# Shaping a minibinder for a bacterial zinc-finger domain protein

The surface this binder covers is a patchwork. It has a hydrophobic stretch of proline, leucine and tryptophan, a helix bearing serines and arginines, a loop presenting a histidine, and a proline-rich segment. It belongs to a transcription factor zinc-finger domain-containing protein from unclassified Acidobacteriota.

Target sequence: MSNSDIVSRADKALRPVLKELGRFPWIRLEGCCAGHKPEDSLWLEINILGSSGLRRLMELLKILDGKLAGTDCRLDCLLSYAAGVESSPAPHGWIPTAVEIFWPSRNDWRRSQSMVIETMLSSIEEFSSRLSEPSNPPCAINYCPFCSSSFIRIDTVEKSGYHRYRCGDCDMTWTMIDPVA

Starting minibinder, 94 residues: EKTYKLDVENNPEVKKLLDELYEEIKEIILEHAKNEMRKADQLELAENLYKMLEFGEEIPEDTIRWIVEYALLGASKEQIEEIYQKVMDLFKKS

The two are predicted to dock like this:
């Protein structure tokens, strides 16, 4: 299924975001939801081409996280590249990822949703305007995907083998599936 | 968007050309990569392209070009274009 097919099937509110993301050759769109209830979150399921593509995604998410600072919204990123999921292998060369943004469950949640979407578009625009040479550290499971720090700790143990990690240097968090024993 | 799919299983000559092209790409990377970190990233992209082609995955044209350009970062634009054309020529023989 092409990126434009995914865009056309997406929640109307997210289509502008997906259209911009789908222009990157290193992104394959898989799914999304803008949220339909106050307790919902906004999420994207995307495949990322290799460590180079993942580094670019992390740079984009760092911009987004910075723009969400001072709001009550929280960004999380699920990195599935270490999972090697038994039931369905990832397409060769692609790393499955998920991006999720949470807002408080309140009556004005649609304002938060609109703000998140506008912030995503602003982040993509800023990312696109930067000089695009990647500066370098490889993404690896034992390092912060945002700043490459080795000072990583488990923030929360989730059911189903998911753990939320926190970087001791940049304070970013992300969620990973722990390798099955 | 236009996609490409290689048929290696039914075309042993294409497999040979793919293997030769992969070795050529790796030699160029080893010669031109800026440092050890860049070299590792570029070799990964080359291996990803090889696997995508060998397994017959559908690959968008602009993804093929992106992979070749970033795998060969540091080589001349002429050499990068030559390799891109060799990749695209494999599809014609499949």

The binder's helix 3 lies against the target's Pro25, Trp26, Leu49 and Trp94. Its helix 2 runs from the target's Pro137, past Ser51 and Arg55, to His92.

All structures and binding effects described here are computed predictions, not measurements. Each design is compared with the template, meaning the best design so far.

## 1. Glu57 to Gln and Trp66 to Leu

With Glu57 changed to Gln and Trp66 to Leu, predicted affinity falls sharply. In the template, Glu57 reaches from a loop to hydrogen-bond with the target's His92, while Trp66 on helix 3 spreads across target Pro25, Trp26, Leu49, Ser52 and Arg56. Leucine probably cannot cover that area, but the variant has no reliable docked position and either mutation could be responsible.

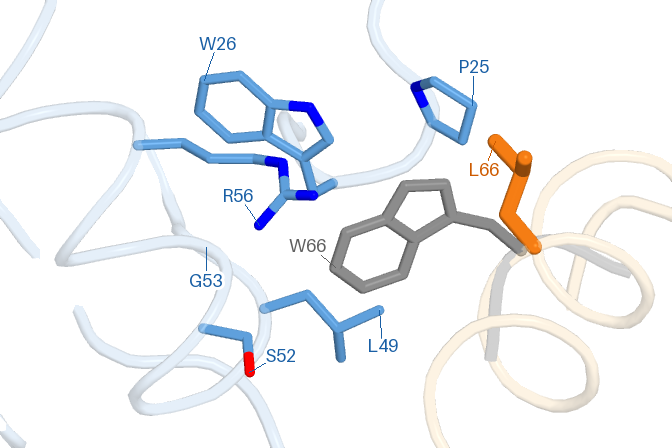
Trp66 to Leu, overlaid on the template's pose, with the old side chain gray, the new one orange and target residues including Pro25, Trp26 and Leu49 blue. Here and below, any dashes link polar atoms that lie close in one sampled model; only those that persist from model to model count as bonds in the text.

## 2. Glu44 to Trp

Mutating Glu44 to Trp is expected to give a much weaker binder. This helix 2 glutamate hydrogen-bonds to the backbone and side chain of the target's Ser51. The variant cannot be placed with confidence, plausibly because a bulky indole cannot accept hydrogen bonds as a carboxylate does.

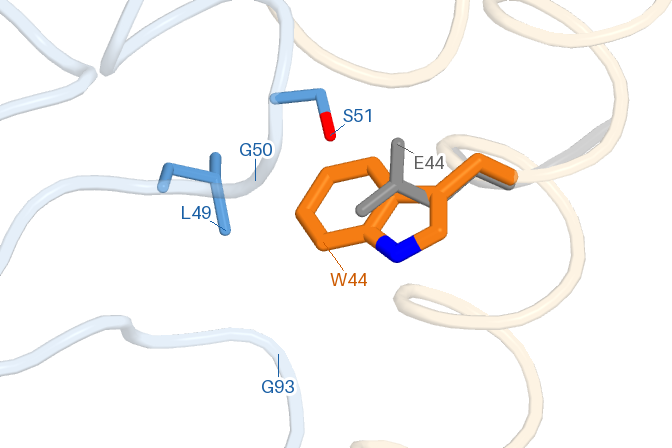
Glu44 to Trp, overlaid on the template's pose near target Leu49, Gly50 and Ser51.

## 3. Glu44 to Arg and Met52 to Val

Predicted affinity is far lower for Glu44 to Arg with Met52 to Val, both on helix 2. Arginine offers the target's Ser51 a donor in place of an acceptor, and valine may be too short to reach target His92 as methionine does. With no dependable model of the complex, both explanations are tentative.

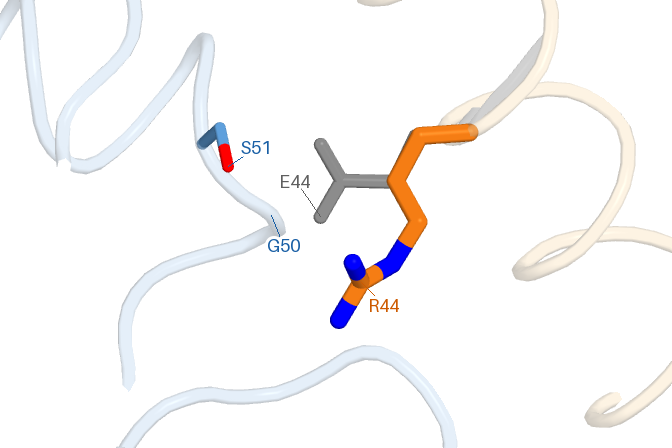
Glu44 to Arg, overlaid on the template's pose beside target Gly50 and Ser51.

## 4. Glu44 to His and Leu45 to Val

Pairing Glu44 to His with Leu45 to Val sends predicted affinity steeply down and leaves the binding mode uncertain. Leu45 only grazes the target's Ser52, so losing the glutamate's bonds to target Ser51 seems the likelier cause. Valine's poor fit in helices could also contribute.

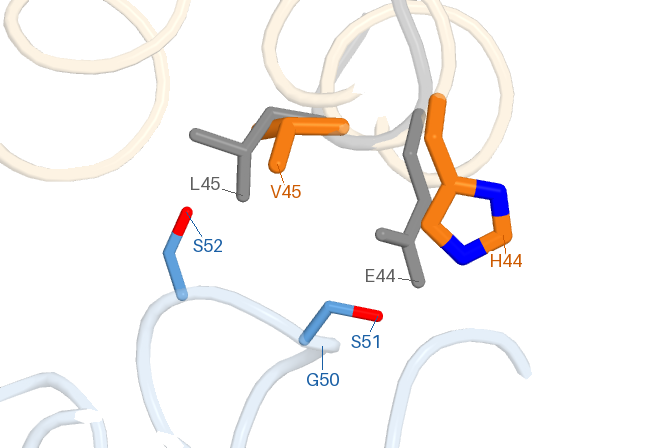
Glu44 to His and Leu45 to Val, overlaid on the template's pose near target Gly50, Ser51 and Ser52.

## 5. Ile67 to Phe

The Ile67 to Phe design is expected to be a far weaker binder. Ile67, on helix 3, rests against the target's Leu49. Phenylalanine is also hydrophobic, yet no convincing complex emerges, which suggests that its larger, rigid ring does not fit the space.

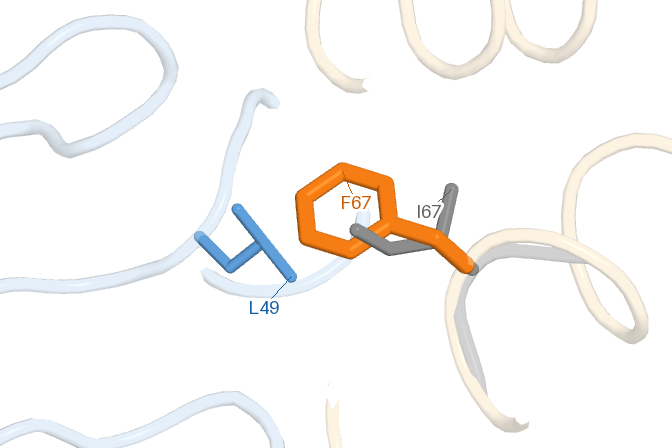
Ile67 to Phe, overlaid on the template's pose next to target Leu49.

## 6. Met37 to Tyr

Changing Met37 to Tyr raises predicted affinity, and this design becomes the template. On helix 2, methionine touches the target's Pro137, whereas tyrosine lies against target Pro138. Aromatic faces pair well with proline rings, which may explain the gain.

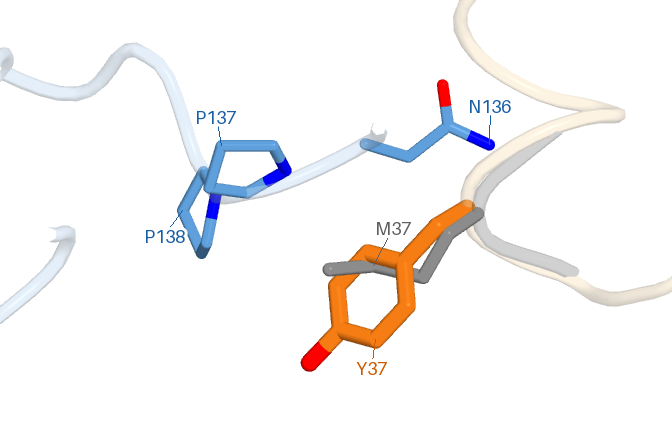
Met37 to Tyr beside target Asn136, Pro137 and Pro138.

## 7. Glu58 to Trp and Asp62 to Met

Predicted affinity drops a long way with Glu58 to Trp and Asp62 to Met. Loop residue Glu58 brushes the target's Arg28, while the tryptophan finds no lasting partner. On helix 3, Met62 touches target Pro25 as the aspartate does, and the binder's Met52 shifts from target His92 to Leu49. Removing negative charge near the target's Arg28 may be the cost, though the contacts do not settle it.

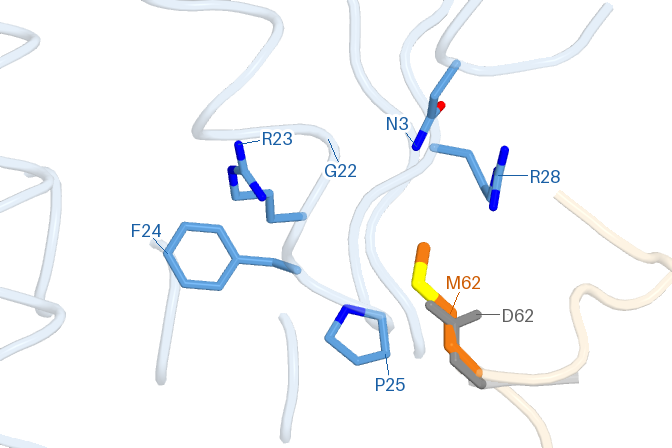
Asp62 to Met near target Arg23, Pro25 and Arg28.

## 8. Glu57 to Pro

Glu57 to Pro gives a much lower predicted affinity. The glutamate nestles against the target's Pro91 and His92, hydrogen-bonding to the histidine's backbone and side chain. Proline cannot make those bonds and restricts the loop's shape, either of which might explain why the variant lacks a trustworthy placement.

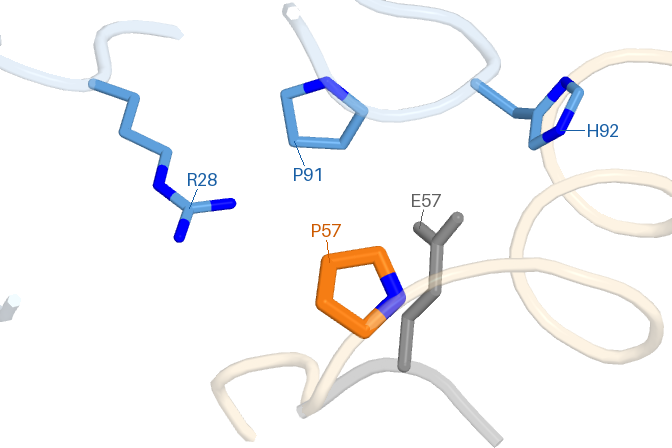
Glu57 to Pro with target Arg28, Pro91 and His92.

## 9. Leu45 to Gln

Mutating Leu45 to Gln leaves predicted affinity about the same, so the template keeps leucine. Glutamine turns a marginal contact into hydrogen bonds with the target's Ser52 and Leu49 backbone, while the binder's Met52 and Tyr70 change partners. The new bonds may only repay the cost of stripping water from the amide.

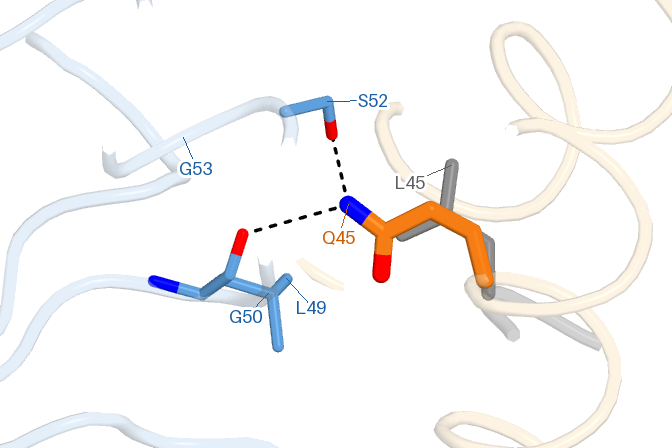
Leu45 to Gln near target Leu49, Gly50 and Ser52.

## 10. Phe55 to Glu

A much weaker binder is expected from Phe55 to Glu. The phenylalanine, on helix 2, leans against the target's His92, which the glutamate hardly reaches. The histidine appears to need a nonpolar surface here more than another acid beside the binder's Glu57.

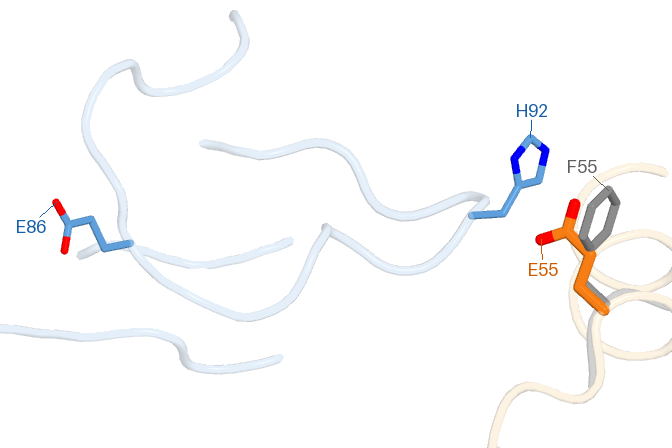
Phe55 to Glu with target Glu86 and His92.

## 11. Asp41 to Glu and Asn48 to Ser

Predicted affinity rises with Asp41 to Glu and Asn48 to Ser, and both helix 2 mutations join the template. Beforehand, Asp41 only skims the target's Ser51 and Ser52. Glutamate, one carbon longer, settles against target Ser52, hydrogen-bonds to its backbone and forms a salt bridge with target Arg55. Ser48 loosens the contact with target Gly93. Extra reach is an appealing explanation, but this design does not separate the mutations.

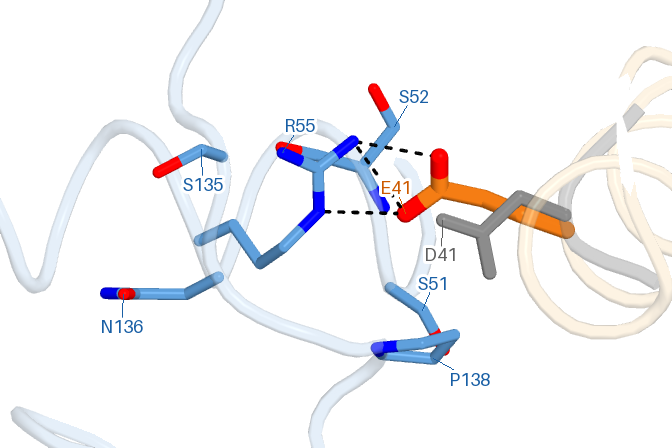
Asp41 to Glu among target Ser51, Ser52, Arg55 and Pro138.

## 12. Tyr37 to Phe

With Tyr37 changed to Phe, predicted affinity is lower. Both rings sit against the target's Pro137 and Pro138, and the binder's Arg38 even gains a salt bridge to target Glu133. The hydroxyl seems to matter, but the contacts do not show why.

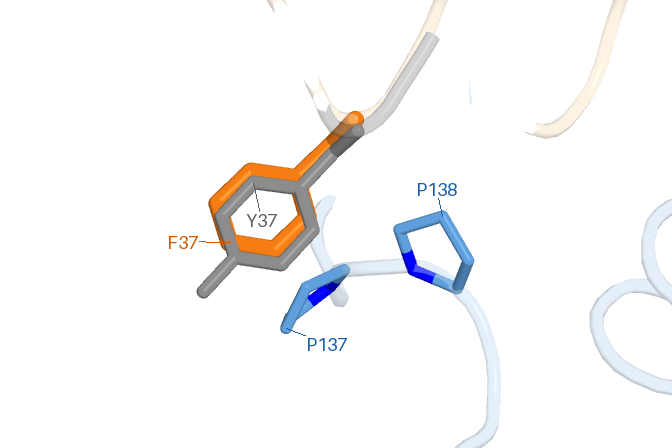
Tyr37 to Phe beside target Pro137 and Pro138.

## 13. Glu1 to Met and Glu41 to Asp

Combining Glu1 to Met with Glu41 to Asp lowers predicted affinity greatly. At the binder's tip, Met1 gives up faint contacts with the target's N-terminal residues. Asp41 keeps the salt bridge to target Arg55 but loses the packing and backbone bond at target Ser52. This hints that charge alone is insufficient at position 41, although Met1 may share the blame.

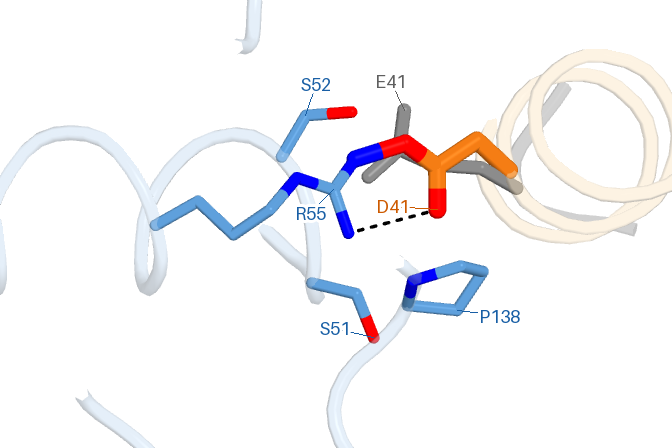
Glu41 to Asp with target Ser51, Ser52 and Arg55.

## 14. Glu57 to Pro

On the current template, Glu57 to Pro is again expected to make a far weaker binder. The glutamate still engages the target's Pro91 and His92, and the proline variant cannot be docked reliably. The changes along helix 2 apparently do not compensate for disturbing this loop.

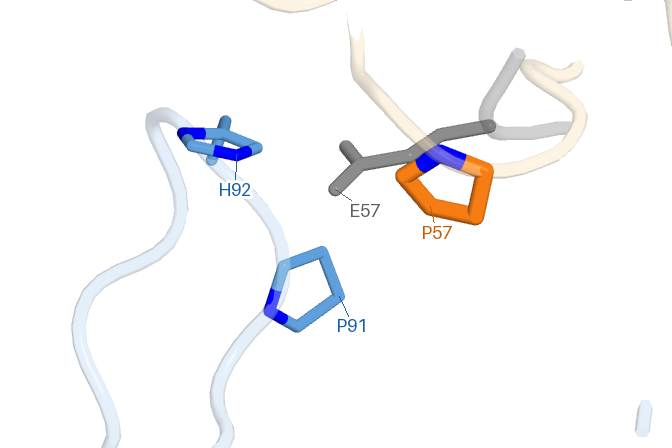
Glu57 to Pro beside target Pro91 and His92.

## 15. Met52 to Tyr

Predicted affinity plunges when Met52 is changed to Tyr. The flexible methionine fits against the target's His92 and Trp94. A stiff aromatic ring may crowd them, though the modelled complex is too uncertain to confirm it.

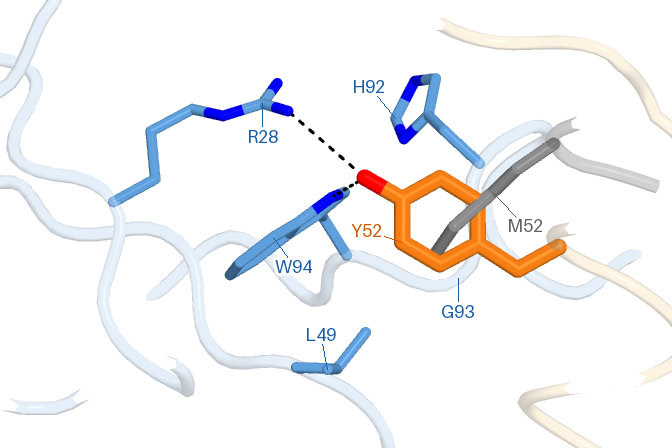
Met52 to Tyr near target Leu49, His92 and Trp94.

## 16. Arg38 to Tyr and Tyr70 to Glu

The design with Arg38 to Tyr and Tyr70 to Glu is expected to be a stronger binder, and it becomes the template. On helix 2, Arg38 has no consistent partner, whereas Tyr38 hydrogen-bonds to the backbone of the target's Pro134. On helix 3, Tyr70 simply rests against target Arg56, while Glu70 forms a salt bridge with it and a hydrogen bond with target Ser52. Either mutation, or both, could supply the gain.

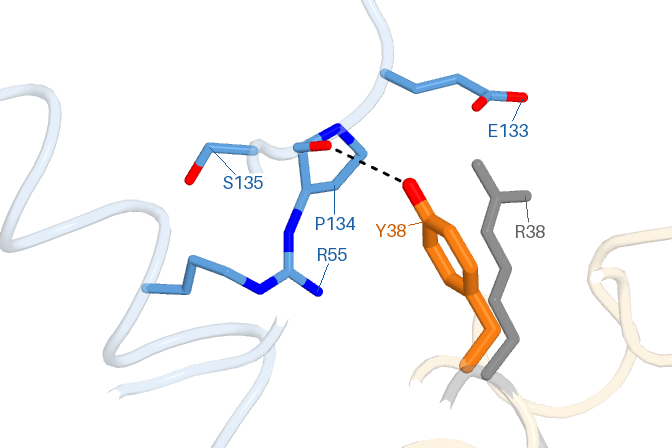
Arg38 to Tyr with target Arg55, Glu133 and Pro134.

## 17. Ser48 to Asn and Met52 to Arg

Ser48 to Asn together with Met52 to Arg makes predicted affinity much lower. Asn48 gains a hydrogen bond to the target's His92 backbone. Arg52 still touches that histidine, but leaves target Trp94 and brings positive charge close to target Arg28. The binder's Phe55 and Glu57 also lose their packing against the histidine. Since earlier templates carry Asn48, the arginine is the likelier cause.

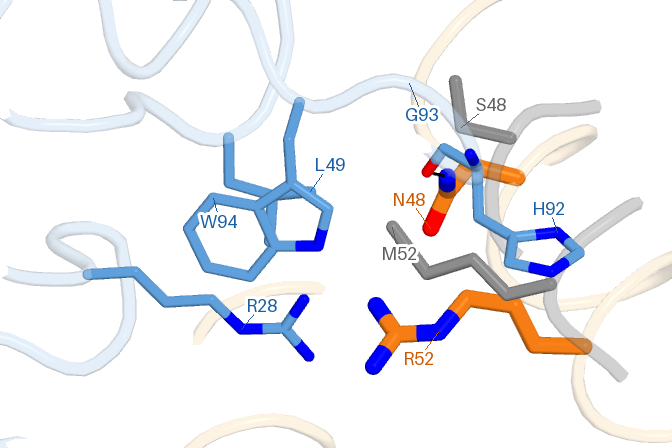
Met52 to Arg and Ser48 to Asn near target Arg28, His92 and Trp94.

## 18. Glu44 to Val and Trp66 to Met

Predicted affinity falls heavily with Glu44 to Val and Trp66 to Met. Valine's side chain cannot hydrogen-bond to the target's Ser51, and methionine offers less surface to target Pro25, Trp26, Leu49 and Arg56. Both losses may matter, but there is no credible bound structure to check.

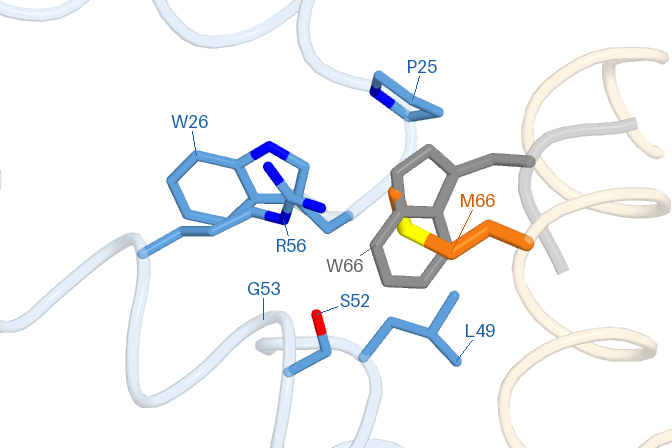
Trp66 to Met, overlaid on the template's pose among target Pro25, Trp26, Leu49 and Arg56.

## What this target wants from a binder

Design 16 is the best overall, with a predicted affinity far above the start's. It carries Met37 to Tyr, Arg38 to Tyr, Asp41 to Glu, Asn48 to Ser and Tyr70 to Glu. Its confidently modelled interface also includes a salt bridge from binder Lys34 to target Glu133.

Final sequence: EKTYKLDVENNPEVKKLLDELYEEIKEIILEHAKNEYYKAEQLELAESLYKMLEFGEEIPEDTIRWIVEEALLGASKEQIEEIYQKVMDLFKKS

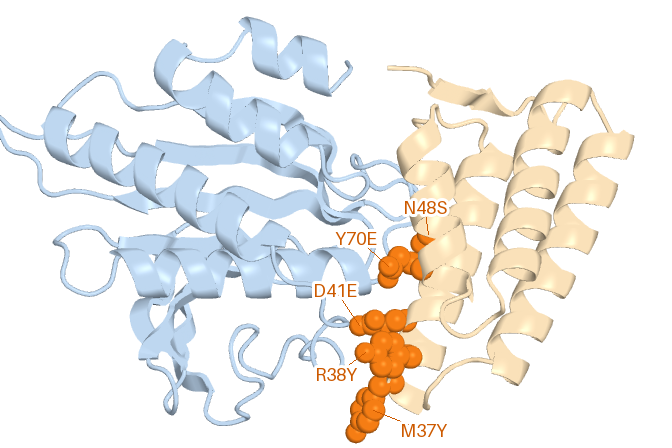
The whole final complex, with the target pale blue, the binder pale orange and side chains that differ from the start as orange spheres.

The predictions favor glutamates facing the target's serine and arginine helix: binder Glu41 for Ser52 and Arg55, Glu44 for Ser51, and Glu70 for Ser52 and Arg56. Every design that replaces Glu44 fares much worse. Along the target's proline-rich segment, they favor tyrosine at binder position 37 over methionine or phenylalanine, with Tyr38, tested only alongside Glu70, reaching the target backbone.

Around the target's His92, the preferred binder residues are a flexible, nonpolar Met52, an aromatic Phe55 and a hydrogen-bonding Glu57. The hydrophobic stretch is best served by a broad Trp66 and a compact Ile67, although Trp66 is only ever changed along with another residue.

The predictions argue against aromatic bulk at binder positions 52 and 67, an acid at 55 and proline at 57. More tentatively, they discourage shortening Glu41, and adding positive charge or removing acids near the target's Arg28.